User: The target is an NAD-dependent epimerase/dehydratase family protein from an unclassified Streptomyces.

Target sequence: MSTTRVMREGVSPVAAASVHYVTPGFLYGRPATTSMTGQWFAAAEAGHPVFYGDTEKRWSWVHVDDLAQAYVGILDNPAIVDGETFVIADEQRLRALDVPYAAVRAAGYTGEISLESAEAGGMMQMAADQDELVTSAKARRLLGLTPRRPSPTDAIDVHHRAWKAARPTG

Starting nanobody, numbered sequentially: QVQLVESGGGLVQAGGSLRLSCAASGSIFSTYIMGWYRQAPGKQRDFLAVILTSGTTGYADSVKGRFTISRDNAKNTAYLQMNSLKVEDTAVYYCAAAGGGELNKYYWGQGTQVTVSS

Reply: Every structure and binding outcome here is a prediction, with no measured affinity behind it.

User: The first trial changes the nanobody's I to D at position 28 and Y to S at position 106. What happens?

Reply: The model makes this far less likely to bind, and the starting design remains the current lead. I28, in CDR1, has no stable contact, but Y106, in CDR3, lies against the target's M123 and M124. The variant cannot be placed reliably, perhaps because serine is too small and polar to cover those methionines.

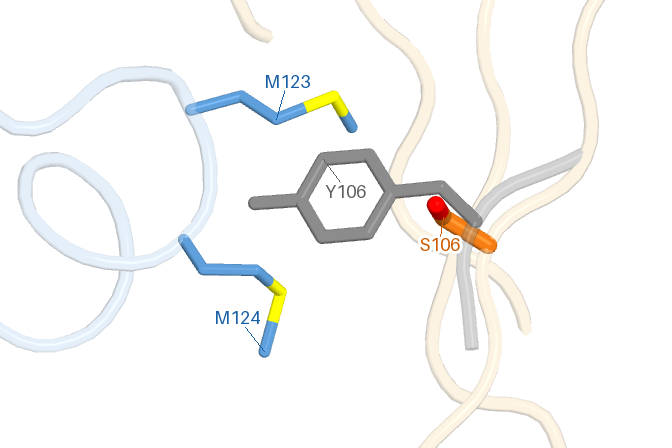
Y to S at position 106 near target M123 and M124, overlaid on the earlier pose, with the old side chain gray, the new one orange and the target blue. The close-ups each come from a single predicted structure, whose polar contacts are dashed; only those that persist from model to model count as bonds in the text.

User: What about L to M at position 103, with Y to S at position 106?

Reply: Again, predicted binding is far less likely. L103 in CDR3 normally meets the target's T34, but the variant has no dependable pose. The shared serine casts suspicion on position 106, though neither trial isolates it.

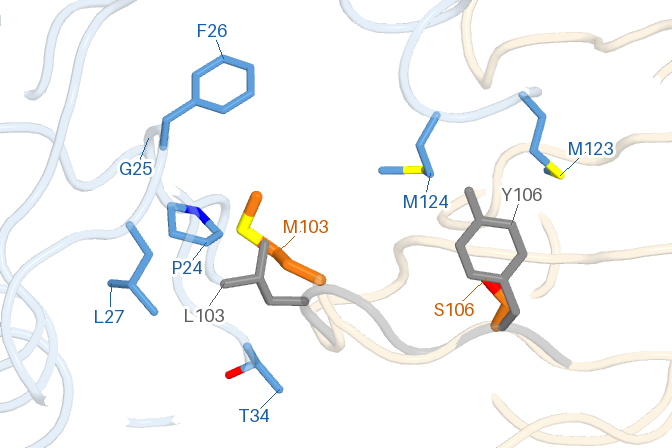
L to M at position 103 and Y to S at position 106, overlaid on the earlier pose near target T34, M123 and M124.

User: And I to M at position 28, with N to K at position 104?

Reply: The modelled chance of binding falls sharply. N104 in CDR3 hydrogen-bonds to the target's Q39, and a longer, charged lysine may not fit there. With no trustworthy pose, that remains a guess.

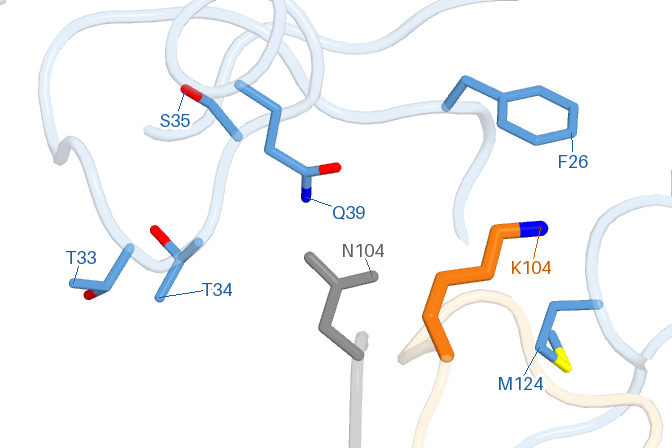
N to K at position 104, near target T34 and Q39.

User: Next is T to R at position 56, G to S at position 101 and L to F at position 103.

Reply: This is more likely to bind, by the model, and becomes the current lead. The pose adjusts, and R56 in CDR2 hydrogen-bonds to the target's Q130, where threonine had no steady partner. F103 trades the target's T34 for M36, a good match for an aromatic ring. S101 makes no lasting contact, and no substitution can claim the gain alone.

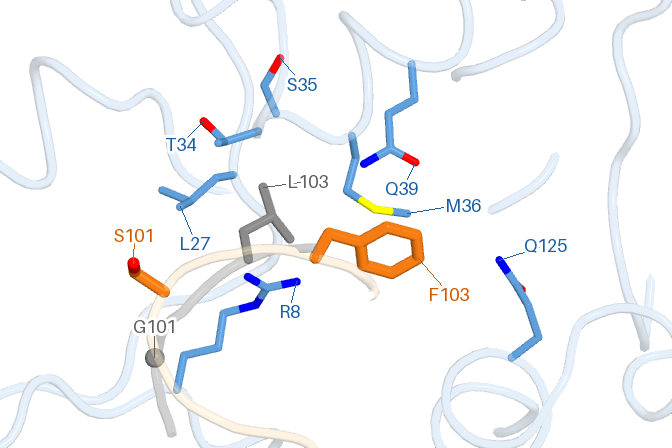
L to F at position 103 and G to S at position 101, near target T34 and M36.

User: How does CDR2 take L to W at position 52, G to P at position 58 and Y to I at position 59?

Reply: The prediction is far less favorable to binding. In the current lead, L52 rests on the target's A127, while G58 and Y59 graze its M126. No reliable pose emerges; tryptophan may crowd the site, or proline may distort the backbone.

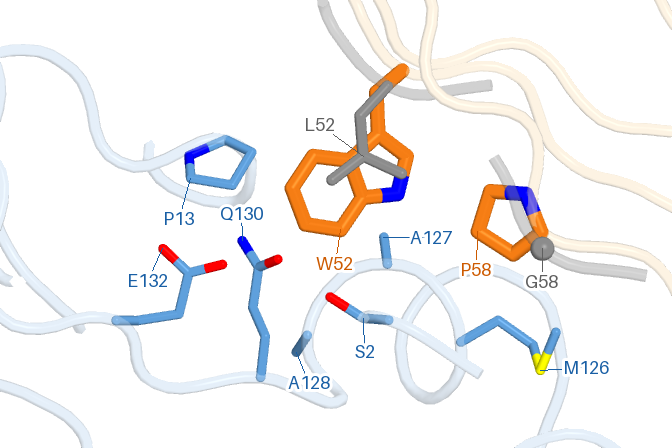
L to W at position 52 and G to P at position 58, near target M126 and A127.

User: What of L to V at position 52, A to V at position 98 and E to Q at position 102?

Reply: Binding is about as likely in the model, so the current lead stays. V52 keeps the contact with target A127, V98 in CDR3 reaches M123 as well as M124, and position 102 stays unengaged. The pose moves and Y106 loses a hydrogen bond to the backbone of target M124, possibly offsetting the added packing.

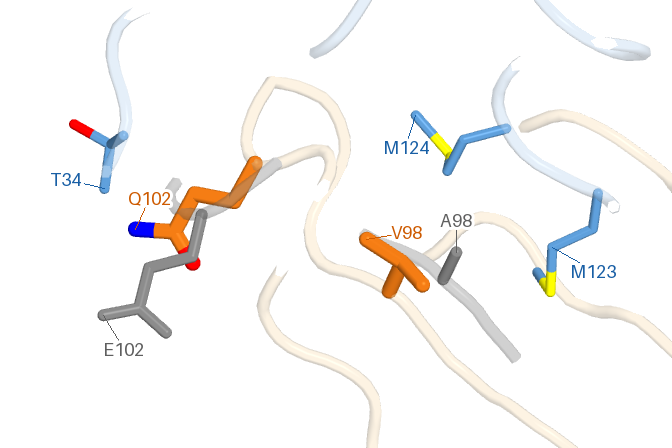
A to V at position 98 and E to Q at position 102, with target T34, M123 and M124.

User: Suppose we take G to K at position 58, A to G at position 96 and F to Y at position 103.

Reply: The predicted likelihood of binding hardly moves, and none is kept. K58 hydrogen-bonds to the target's Q130 and the backbone of M126 and D129. Y103 retains target M36 and bonds to the L27 backbone, while G96, like alanine, only brushes M123. Y106 again loses its backbone bond in a shifted pose, and the new bonds bring no net gain.

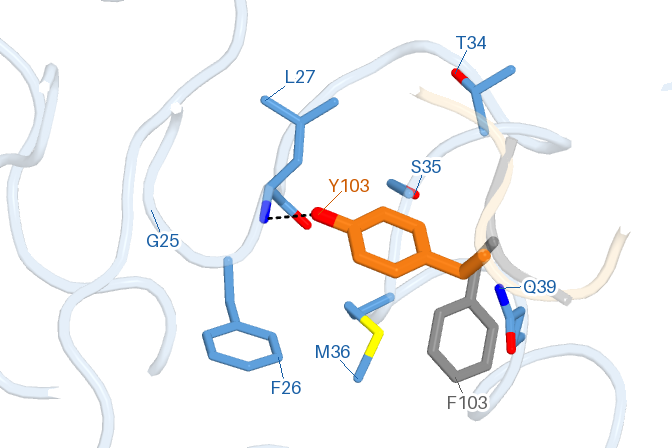
F to Y at position 103, near target L27, S35 and M36.

User: And V to L at position 50, G to L at position 100 and N to K at position 104?

Reply: By the model, this is much less likely to bind. In the current lead, V50 in CDR2 sits against target M123, G100 has no steady partner and N104 skims Q39. The variant's placement is uncertain. Lysine at 104 recurs in a setback, but either leucine could also be responsible.

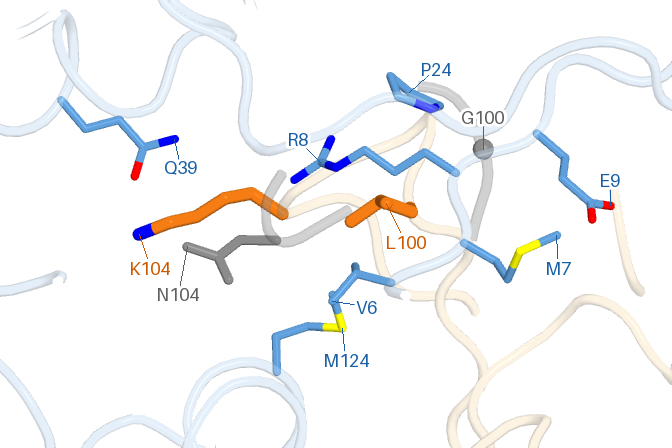
G to L at position 100 and N to K at position 104, overlaid on the earlier pose near target P24 and Q39.

User: What follows from A to G at position 98, G to L at position 99 and Y to L at position 106?

Reply: The model finds binding more likely, and all three enter the current lead. L106 still covers the target's M123 and M124 without tyrosine's hydrogen bond, suggesting that nonpolar packing matters more here. G98 loosens its contact with M124, which L99 just reaches. Elsewhere, I33 gains target A127 and F103 gains F26 and Q125, so the benefit may be indirect.

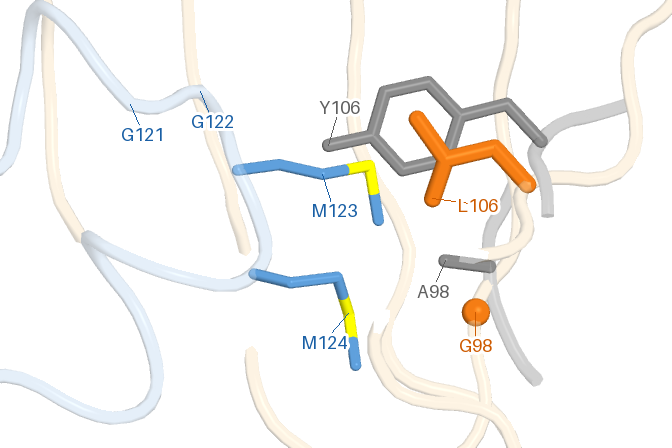
Y to L at position 106 and A to G at position 98, beside target M123 and M124.

User: Then I to D at position 28, L to G at position 99 and L to D at position 106?

Reply: Binding becomes far less likely in the prediction. D106 hydrogen-bonds to the backbone of target M123 but abandons M124, and a charge beside methionines is probably costly. D28 loses a faint contact with target Y21, while G99 still grazes M124. As the pose slips, framework Y37 loses its own bond to M123.

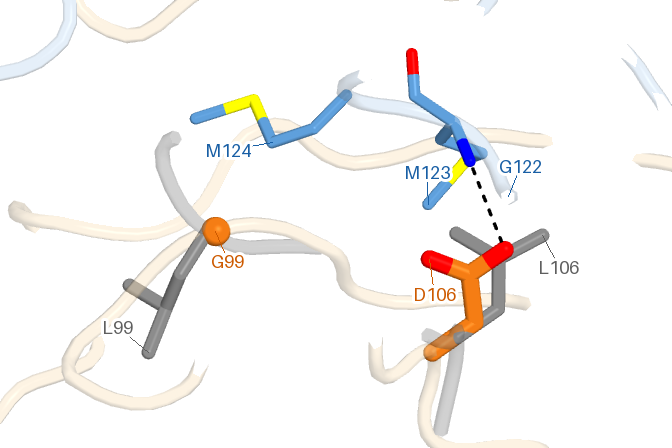
L to D at position 106 and L to G at position 99 near target M123 and M124, with the old binder overlaid on the new pose.

User: How about S to G at position 27, V to Y at position 50 and A to L at position 96?

Reply: This variant is far less likely to bind, the model says. Y50 keeps target M123, adds M126 and hydrogen-bonds to E119; L96 presses more closely on M123, and G27 skims Y21. But the nanobody docks differently, suggesting that the larger side chains leave too little room for M123 in the earlier arrangement.

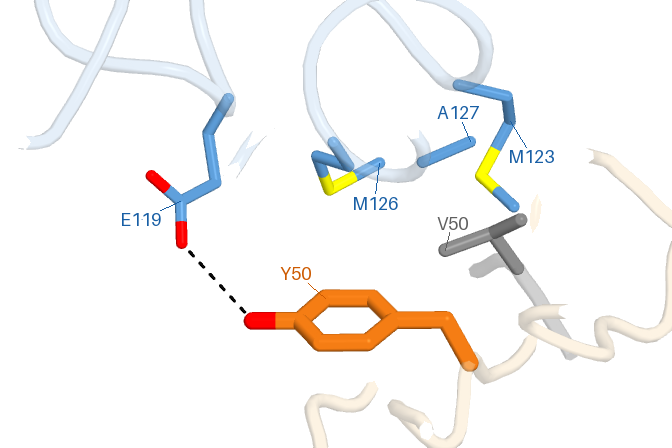
V to Y at position 50, near target E119, M123 and M126.

User: In CDR1, what about I to T at position 28 and T to K at position 31?

Reply: The predicted chance of binding is essentially unchanged, and the current lead stands. Both positions lose contact with the target's Y21, slight for I28 and firmer for T31, so this edge appears dispensable.

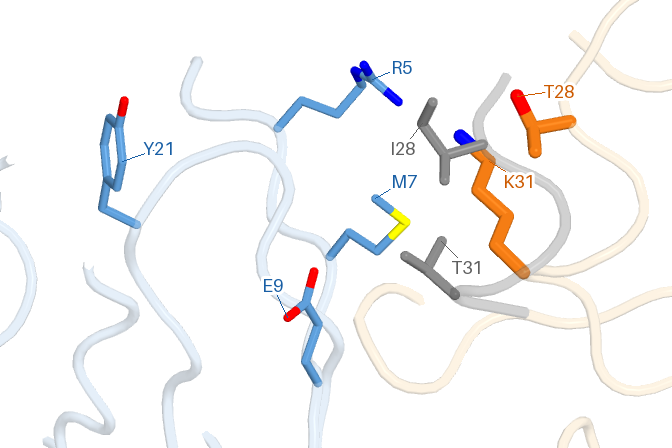
T to K at position 31 and I to T at position 28, near target R5 and Y21.

User: And Y to L at position 59, S to I at position 101 and F to T at position 103?

Reply: The model rates it about equally likely to bind, so nothing carries forward. T103 gives up phenylalanine's contacts, but the pose shifts and I101 leaves target P24 to take over F26, M36, M124 and Q125. This largely nonpolar patch seems to accept a hydrophobic group from either position. L59, like tyrosine, only skims target E119 and M126.

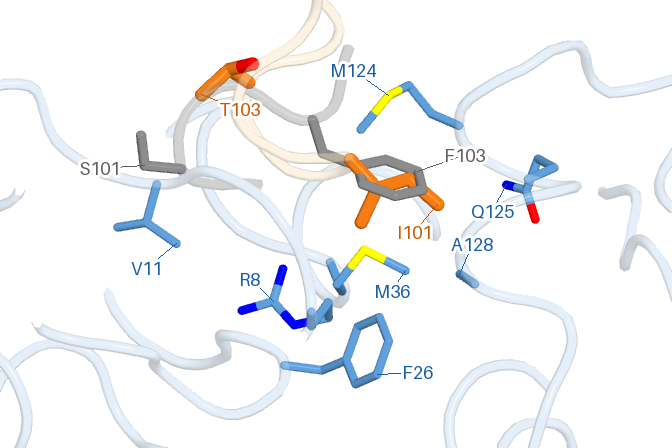
S to I at position 101 and F to T at position 103 near target F26, M36 and M124, with the old binder overlaid on the new pose.

User: What about S to I at position 27, G to L at position 58 and A to N at position 97?

Reply: Predicted binding is much less likely. L58 leans on target E119 and M126, where glycine hardly reached M126, and the binding orientation changes. Position 27 stays unengaged and 97 stays marginal at M123. The contacts do not explain the drop, and the long lysine was tolerated at 58.

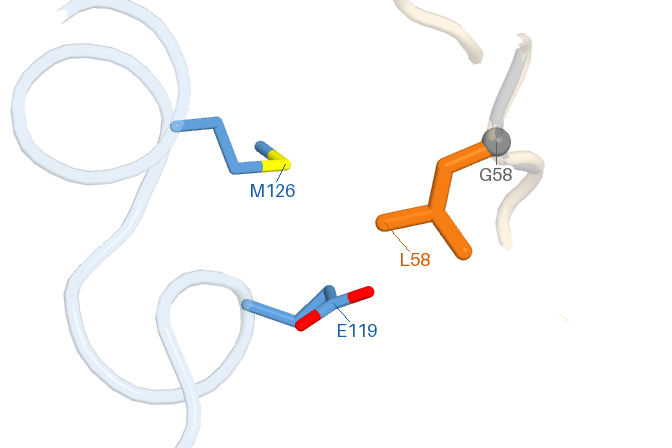
G to L at position 58 near target E119 and M126, with the old binder overlaid on the new pose.

User: Next, G to S at position 98, L to F at position 99 and E to W at position 102.

Reply: The model considers this less likely to bind. Previously unengaged, position 102 now spreads across target T23 to F26, E132 and V134. S98 meets target M124, while F99 leaves it to graze R8. The accompanying shift costs I33 its contact with M124, F47 its contact with M126 and Y37 its hydrogen bond, which may outweigh the new surface.

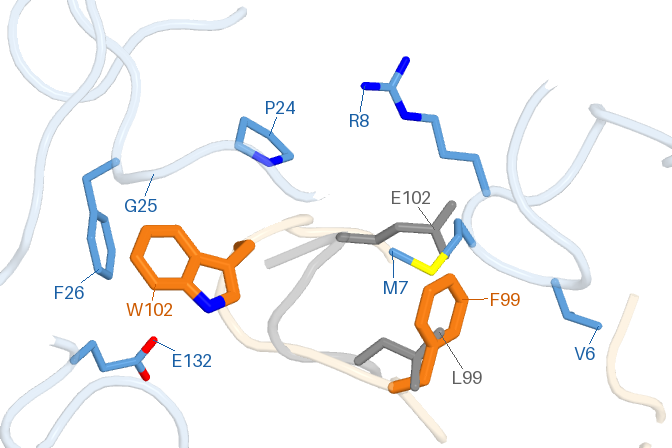
E to W at position 102 and L to F at position 99 near target R8, P24 and F26, with the old binder overlaid on the new pose.

User: And L to Y at position 52, with E to S at position 102?

Reply: The likelihood of binding drops steeply in the model. In a different docking arrangement, Y52 leaves target A127 for M126 and a hydrogen bond to E119. Position 102 has no stable contact before or after. Given the results with valine and tryptophan, 52 appears to prefer a modest aliphatic side chain.

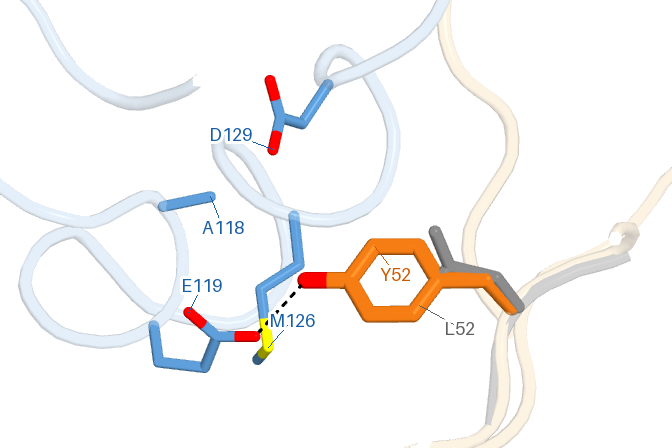
L to Y at position 52 near target E119 and M126, with the old binder overlaid on the new pose.

User: What happens with R to S at position 56 and N to F at position 104?

Reply: The pair is more likely to bind, by the model, and becomes the current lead. S56 gives up arginine's hydrogen bonds to target Q130 and the A127 backbone, so they are evidently not essential. With a shift in pose, F104 keeps target Q39 and adds T34 and M36. The ring's broader packing plausibly drives the gain, though the substitutions are not tested separately.

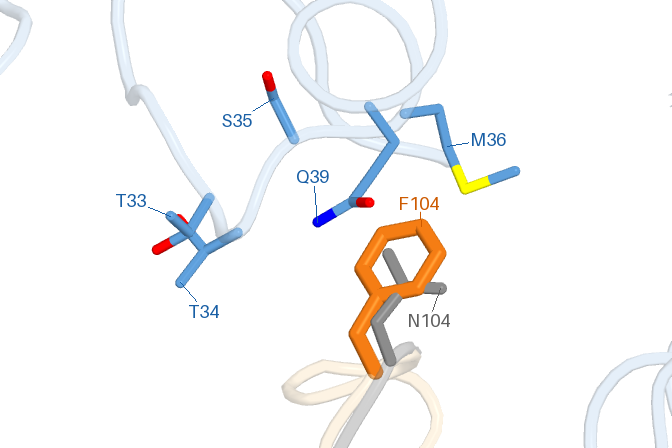
N to F at position 104, near target T34, M36 and Q39.

User: Which design comes out best, and what does this target want?

Reply: The current lead is best, with a confidently modelled interface, and is predicted to be far more likely to bind than the start. It carries S56, G98, L99, S101, F103, F104 and L106.

Final sequence: QVQLVESGGGLVQAGGSLRLSCAASGSIFSTYIMGWYRQAPGKQRDFLAVILTSGSTGYADSVKGRFTISRDNAKNTAYLQMNSLKVEDTAVYYCAAGLGSEFFKLYWGQGTQVTVSS

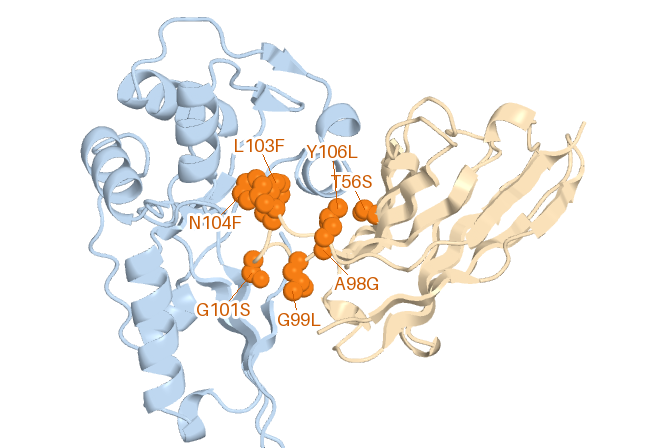
The whole final complex, with the target pale blue, the binder pale orange and side chains that differ from the start as orange spheres.

The predictions favor hydrophobic cover for the target's M123, M124, M126 and A127. The nanobody supplies it through aliphatic I33, V50, L52 and L106 and aromatic framework Y37 and F47, with Y37 also hydrogen-bonding to the M123 backbone. They also favor aromatic rings around the target's M36, with binder F103 reaching toward F26 and Q125, and F104 toward T34 and Q39.

They disfavor variants with serine or aspartate at 106, lysine at 104, larger side chains at 50 or aromatics at 52, although each comes with other substitutions. Extra hydrogen bonds or outlying contacts seem to offer little when they disturb the packing around the target's methionines.